# Tuning a minibinder against a Branchiostoma deoxyribonuclease

The starting design is an 88-residue minibinder set against the helices and strands of a deoxyribonuclease from Branchiostoma.

Target sequence: MMLCSLILALSLSLNTLYSVDGLKIGAFNIQIFGTSKMAQPEIADMLVRICQRYDILLIQEVRDSTGTAIVDLLNRVNSAGHANYGMVISDRLGRTTSKEQYAFFYRTDVGLTVTSSYHYDDGNEALGTDTFEREPFIVRFSSSRTAVHDFVLVAIHTSPDHAVEEIQALDTVRESIVSRWRITDIMIMGDFNADCNYVRPSHWDSISLWTRYRTYDWLIGHDADTTVTSTNCAYDRIVVSGPTLKGSVLPHSASVYDFSRHLHCNCEAEAVSDHYPVEVDLL

Starting binder: MEEKVKKAMEKIKKNSKEWLKKNGIKSLDLEYDPEKNEVKAKLKKLDPDSKFDPKATLIADKDGKNILFLKIIDTKTGEVKNPLLVLV

Here is the predicted structure of the unmutated complex.
């Protein structure tokens, strides 16, 4: 009895020291992702290779009313035989006929599960105040691979014309998650449009997601270039809160992934997307 | 196709079993309609007041390769719990 208890205690300690392999998490705005893009073999092959880099990948700008393109991509990612991926996907979102979805691809063979998901709703429909063009998609993960075992990812693609207001509202979104789930380990990620003409230097003092610097770490800085084109803009961001999640971030791992430097395509990088993925490693 | 869908349905049932037990649900019943190419889901509940409803969706890619996607919806909160996806 005592010997079995001691062995169990040692095994649990050794597990935490040796079994933490970490996770690579990315967010990728794939410009106008749909059946047309998947019909181009060299582009589709690049997208598969990019997806396979990540243990969790947020894919934004899914524009396909048939729902077939994202399933095609998932099937190809899984056909390579390297890993097994699942998916959670949002409703088609937006105020116009030009709807988009958020999708998370995630490894199902590395101790990850999705425990809950929902779309943000401010609950104030009577006032006609729907702040977001495409309401955040909120997904809760359980992980046995990282120091943070229970964390939330929040997907966002802001409306460029209302980027300041939408980025400000993400602070409220985060507080609503804390209230609902009593969880503070929250990563907000995606295309914030958080630079250049959409968010100018004078705007930052009014954005509480930025000014609450004790709460939020912005892992992709204002000087980053997340665009594939000739512009130099830090549109895509990763913002973390909560002490366990912040402590799980591998220092210096947050970066822009220039897939054109690392992967060969018989295609132009801009044909794949006008954005690079942004990424971070969790331990 | 019908045999492949049935195999995917069995995999979904297997993979959901632990979660269902933790949440007071005896079993998940899945039914495939080959004429409509649809899967229907029902929960057999230990607690008749359980607020969980299942939804199963069979989604095809451009080549007709399917995925079977299961959602368990908490009708009180609107949250999706225990989402599962299986290749057909």
């Amino acid at each position: 009895m005592m010997l079995c208890s001691l062995i169990l205690a040692l095994s649990l300690s050794l597990n935490t020291l040796y079994s933490v392999d970490g996770l690579k998490i990315g967010a990728f705005n794939i410009q106008i992702f749909g059946t047309s893009k998947m019909a181009q073999p060299e582009i589709a092959d690049m997208l598969v290779r990019i997806c396979q880099r990540y243990d969790i990948l947020l894919i934004q700008e899914v524009r396909d009313s048939t729902g077939t393109a994202i399933v095609d991509l998932l099937n190809r990612v899984n056909s390579a035989g390297h890993a097994n991926y699942g998916m959670v996907i949002s409703d088609r979102l937006g105020r116009t006929t030009s709807k988009e979805q958020y999708a998370f691809f995630y490894r199902t063979d590395v101790g990850l599960t999705v425990t809950s998901s929902y779309h943000y709703d401010d609950g104030n429909e009577a006032l006609g105040t729907d702040t977001f063009e495409r309401e955040p998609f909120i997904v809760r993960f359980s992980s046995s691979r990282t120091a943070v075992h229970d964390f939330v990812l929040v997907a966002i693609h802001t409306s460029p014309d209302h980027a300041v207001e939408e980025i400000q509202a993400l602070d409220t979104v985060r507080e609503s998650i804390v209230s609902r789930w009593r969880i503070t380990d929250i990563m907000i990620m995606g295309d914030f449009n958080a630079d250049c003409n959409y968010v100018r230097p004078s705007h930052w003092d009014s954005i509480s997601l930025w000014t609450r610097y004790r709460t939020y770490d912005w892992l992709i800085g204002h000087d980053a270039d997340t665009t594939v084109t000739s512009t130099n803009c830090a549109y895509d961001r990763i913002v973390v809160s909560g002490p366990t999640l912040k402590g799980s971030v591998l220092p210096h791992s947050a970066s822009v992934y220039d897939f054109s430097r690392h992967l060969h395509c018989n295609c132009e990088a801009e044909a794949v997307s006008d954005h690079y993925p942004v990424e971070v490693d969790l331990l | 196709m019908e045999e492949k869908v049935k195999k995917a349905m069995e995999k979904i049932k297997k993979n959901s079993k632990e979660w269902l037990k933790k949440n007071g649900i005896k079993s998940l019943d899945l039914e495939y309609d080959p004429e409509k190419n649809e899967v229907k889901a029902k929960l057999k509940k230990l607690d008749p007041d359980s607020k969980f409803d299942p939804k199963a969706t069979l989604i095809a890619d451009k080549d007709g390769k399917n995925i079977l996607f299961l959602k368990i919806i908490d009708t009180k909160t609107g949250e999706v719990k225990n989402p599962l996806l299986v290749l057909v």

On one side, binder Ile59, Asp61 and Ile67 rest on Val71 of a target helix, with Leu85 and Leu87 further along against target Leu74 and Asn78. On the other, binder Val80 pairs backbone to backbone with target Ser117, Glu79 reaches toward target Arg180, and Pro83 sits on target Val88 and Val114. Every structure and outcome here comes from computation, with nothing measured at the bench.

## Round 1: Gly78Lys

There is reason to expect that Gly78Lys strengthens binding. The glycine, in the binder's fifth strand, has no steady target contact, and lysine only grazes target Ser117 and Tyr118. Lysine may steady the strand better than flexible glycine, though that is an inference. It enters the working design.

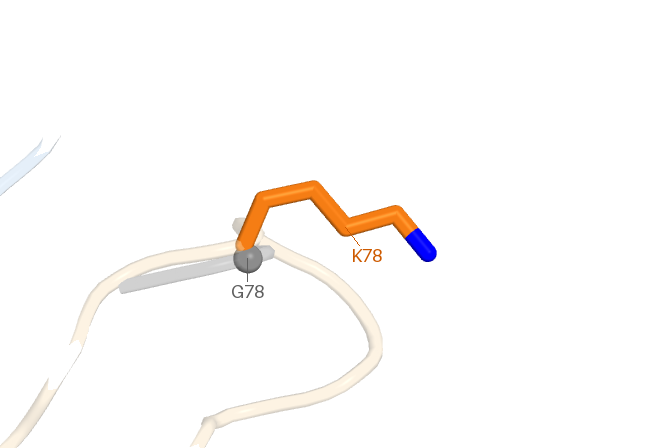
Gly78Lys, with no target residue near enough to draw; close-ups show the old side chain gray, the new one orange and target residues blue. In every panel, a dashed line is a polar contact in that particular model; the text goes by what most predictions agree on, which may be fewer bonds.

## Round 2: Asn82Ser

The Asn82Ser change seems to hurt predicted binding. Both residues make the same backbone hydrogen bond from this binder loop to target Thr115, so the contacts offer no explanation. Asn82 stays.

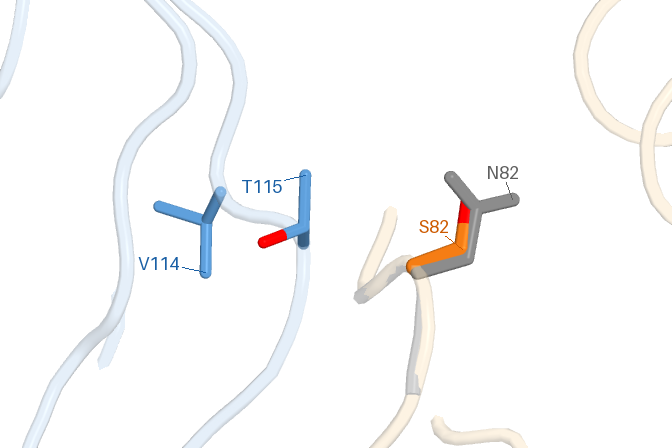
Asn82Ser beside target Val114 and Thr115.

## Round 3: Ala60Phe

Predicted affinity falls sharply after Ala60Phe. Alanine, in the binder's third strand, brushes target Thr68 and Val71, while phenylalanine brushes only Thr68. Binder Glu79 gains packing on target Arg180, but Asp61 loses its packing on target Val71 and Asp72. The ring probably disturbs its neighbour's seating, and we keep alanine.

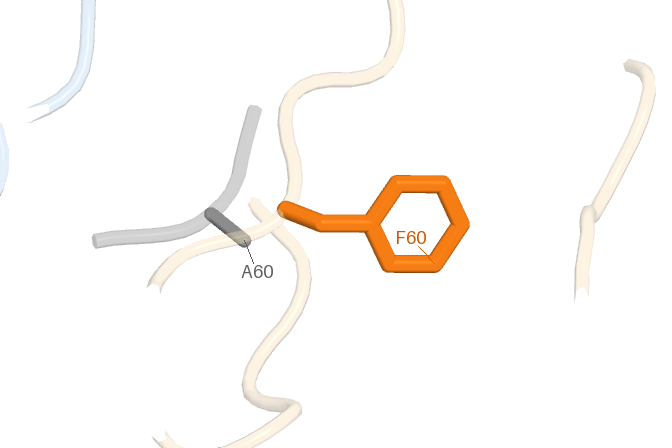
Ala60Phe, with no target residue within drawing range.

## Round 4: Asp61Met

We can expect Asp61Met to make binding much weaker. Aspartate, also in the third strand, packs on target Val71 and Asp72 and hydrogen-bonds to Asn75. Methionine removes the like-charge pairing with Asp72 and adds packing on Thr68, but gives up the hydrogen bond. The pose shifts: binder Glu79 leaves target Tyr118, and Lys81 leaves Ser116. The short polar side chain appears to help position the binder, and it stays.

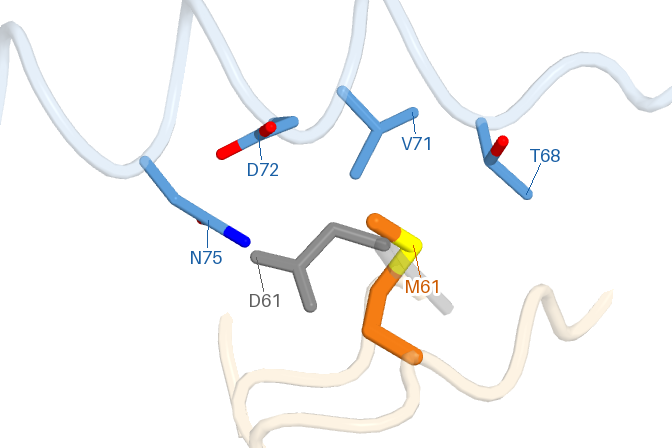
Asp61Met with target Thr68, Val71, Asp72 and Asn75.

## Round 5: Glu79Lys

Glu79Lys seems to do serious harm to modelled binding. From the fifth strand, glutamate hydrogen-bonds to target Ser116 and Trp181, packs on Tyr118 and Trp181, and forms a salt bridge with Arg180. The lysine variant cannot be placed reliably, plausibly because it brings a positive charge toward that arginine and cannot accept hydrogen bonds. Glu79 remains.

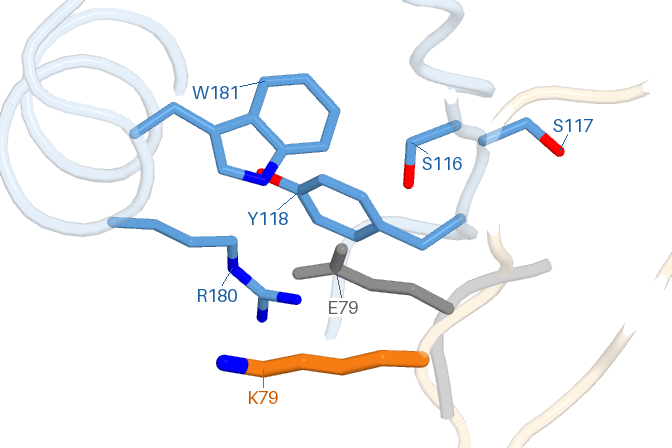
Glu79Lys laid onto the earlier pose, with target Ser116, Ser117, Tyr118, Arg180 and Trp181.

## Round 6: Lys62Ser

Affinity is predicted to improve after Lys62Ser. In the working design, this loop lysine only skims target Thr68. Serine hydrogen-bonds to target Asp72 through both backbone and side chain, as suits a small donor beside a carboxylate. That apparently outweighs losing binder Lys65's backbone hydrogen bond to target Asn75. Ser62 is carried forward.

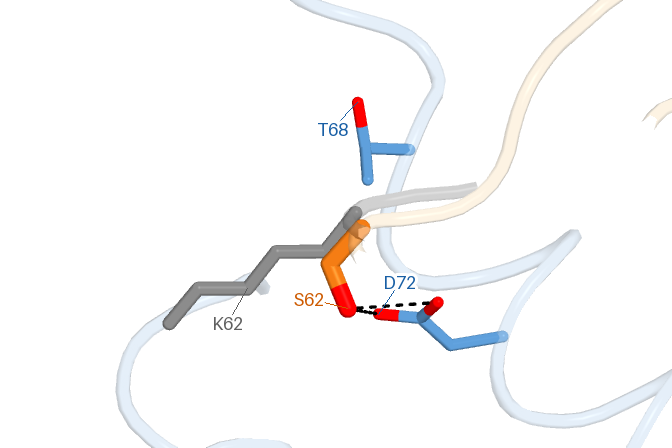
Lys62Ser with target Thr68 and Asp72.

## Round 7: Asp61Tyr

The expectation for Asp61Tyr is far weaker binding. Aspartate's fit against target Val71, Asp72 and Asn75 gives way to a complex with no dependable pose. Like methionine, tyrosine may be too large for this spot, so Asp61 stays.

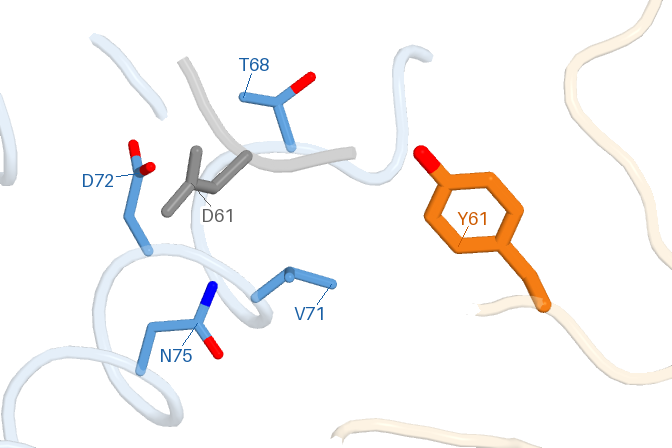
Asp61Tyr overlaid on the earlier pose, with target Thr68, Val71, Asp72 and Asn75.

## Round 8: Ala60Arg

Ala60Arg appears to hurt in the prediction. Arginine keeps alanine's faint touch on target Thr68, loses the one on Val71 and adds nothing. The penalty is milder than phenylalanine's, but together they suggest that this position wants a small residue. Alanine is retained.

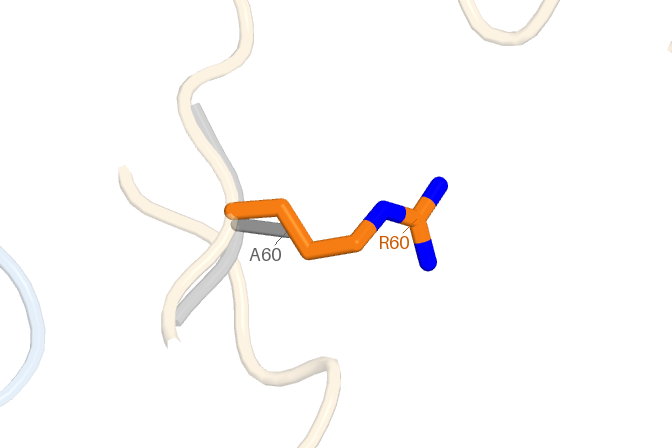
Ala60Arg, with no target residue close enough to show.

## Round 9: Ser62Asp

Computed affinity is greatly reduced after Ser62Asp. Serine's hydrogen bonding to target Asp72 is replaced by an uncertain pose. The likely trouble is swapping a donor for another negative charge, where binder Asp61 already lies near Asp72. We keep serine.

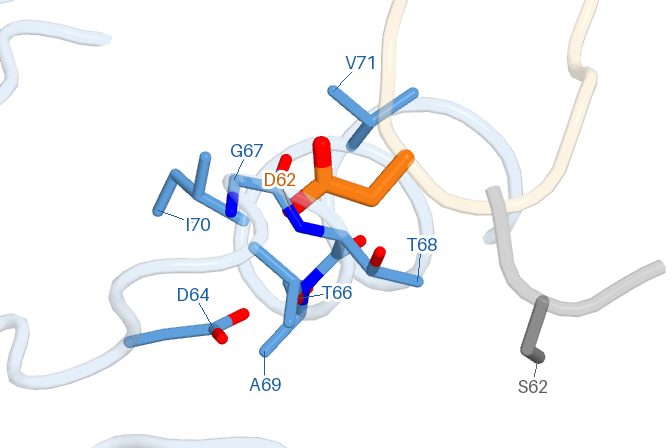
Ser62Asp laid onto the earlier pose, with target Asp64, Thr66, Gly67, Thr68, Ala69, Ile70 and Val71.

## Round 10: Leu85Tyr

There are grounds to expect much weaker binding from Leu85Tyr. Leucine, in the binder's sixth strand, packs on target Leu74 and Met87. Tyrosine instead lies against the target's own Tyr85, Gly86 and Thr108, and hydrogen-bonds to that tyrosine's backbone. Binder Ile67 gains packing on target Asn75, while Leu87 comes off target Asn78. The new contacts seem a poor trade for the hydrophobic seat, and Leu85 stays.

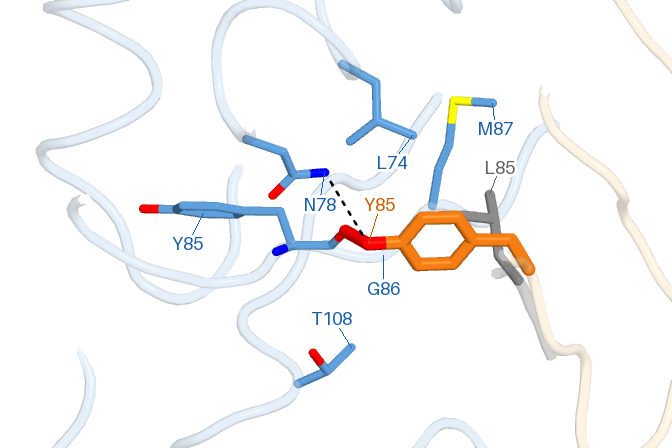
Binder Leu85Tyr among target Leu74, Asn78, Tyr85, Gly86, Met87 and Thr108.

## Round 11: Phe69Met

The Phe69Met change seems to help predicted binding. Phenylalanine, in the binder's fourth strand, packs on target Val88, whereas methionine just grazes Met87. Less contact does not itself explain a gain; perhaps the flexible side chain lets its neighbours settle. Met69 joins the working design.

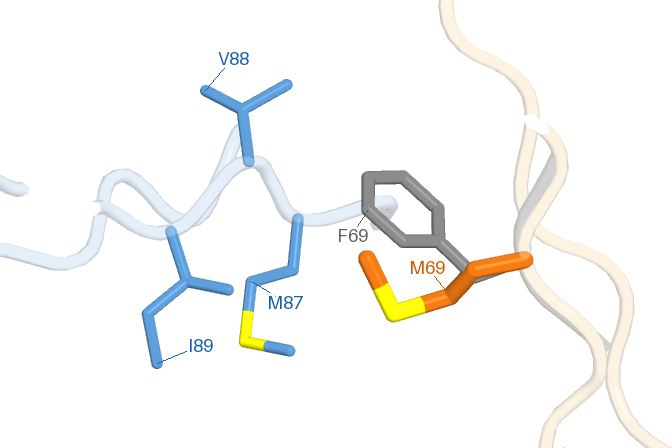
Phe69Met near target Met87, Val88 and Ile89.

## Round 12: Asp61Glu

Modelled affinity drops steeply after Asp61Glu. Glutamate keeps the charge and adds just a methylene, yet no trustworthy pose emerges to replace aspartate's packing on target Val71 and Asp72 and its bond to Asn75. All three replacements are larger than aspartate, which points to size and reach as the constraint. Asp61 is kept.

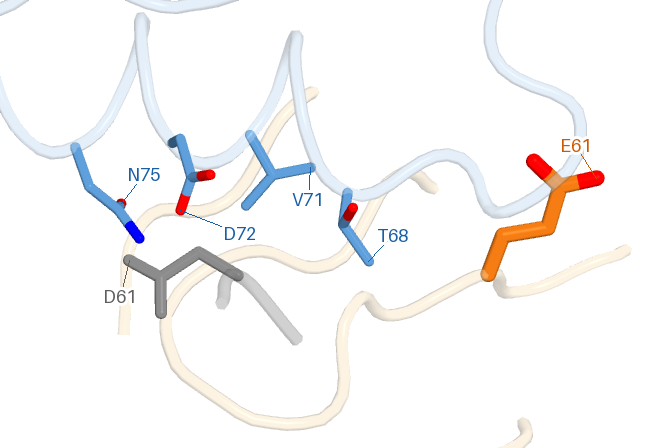
Asp61Glu superposed on the earlier pose, with target Thr68, Val71, Asp72 and Asn75.

## Round 13: Asn82Leu

Asn82Leu is expected to leave binding about as strong as before. The backbone hydrogen bond to target Thr115 goes, and leucine makes no steady contact. Since serine kept that bond and fared worse, the bond does not explain the outcomes here. Asn82 remains.

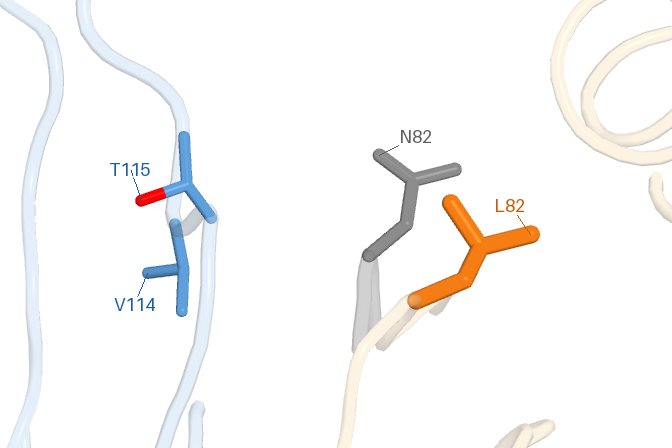
Asn82Leu beside target Val114 and Thr115.

## Round 14: Thr77Ser

Thr77Ser appears to hurt badly in the model. This loop threonine only brushes target Arg180, yet the serine variant has no reliable pose. So light a contact cannot account for that, though the lost methyl might support the loop leading to binder Glu79. Thr77 stays.

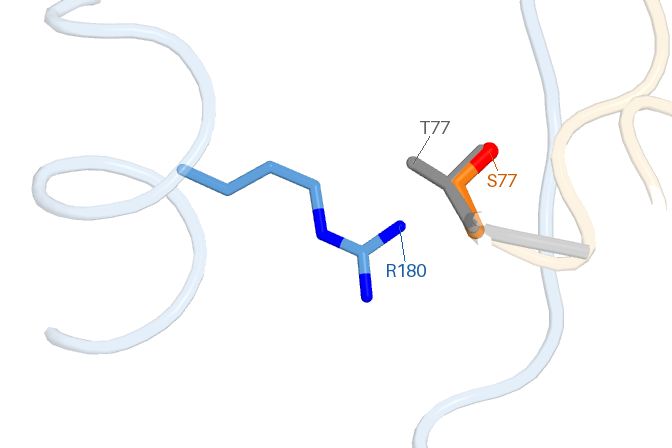
Thr77Ser near target Arg180.

## What the target wants

The best design combines Gly78Lys, Lys62Ser and Phe69Met. It is predicted to bind far better than the start, with a confidently modelled interface in which binder Lys65's backbone again bonds to target Asn75.

Final binder: MEEKVKKAMEKIKKNSKEWLKKNGIKSLDLEYDPEKNEVKAKLKKLDPDSKFDPKATLIADSDGKNILMLKIIDTKTKEVKNPLLVLV

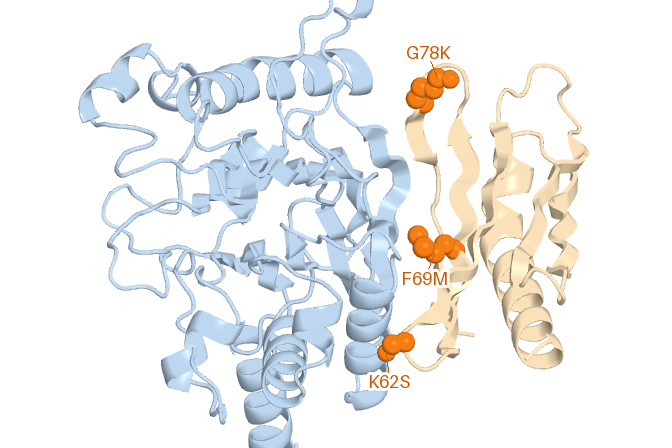
The final complex, target pale blue and binder pale orange, with side chains that differ from the start as orange spheres.

Along the target helix, the predictions favor a short aspartate at binder position 61 for Asn75, a small hydrogen-bond donor at 62 for Asp72, and leucine at 85 for Leu74 and Met87. Binder Ile59, Ile67, Pro83 and Leu87 supply further hydrophobic packing, though none was varied.

At the target's strand edge, they favor glutamate at binder position 79 to engage Ser116, Tyr118, Arg180 and Trp181, beside Val80's backbone pairing with Ser117. At the binder's margins they prefer Met69, Thr77 and Lys78, for less clear reasons.

In the binder, the predictions argue against larger residues at 60 or 61, an acid at 62, lysine at 79, tyrosine at 85, and serine at 77 or 82.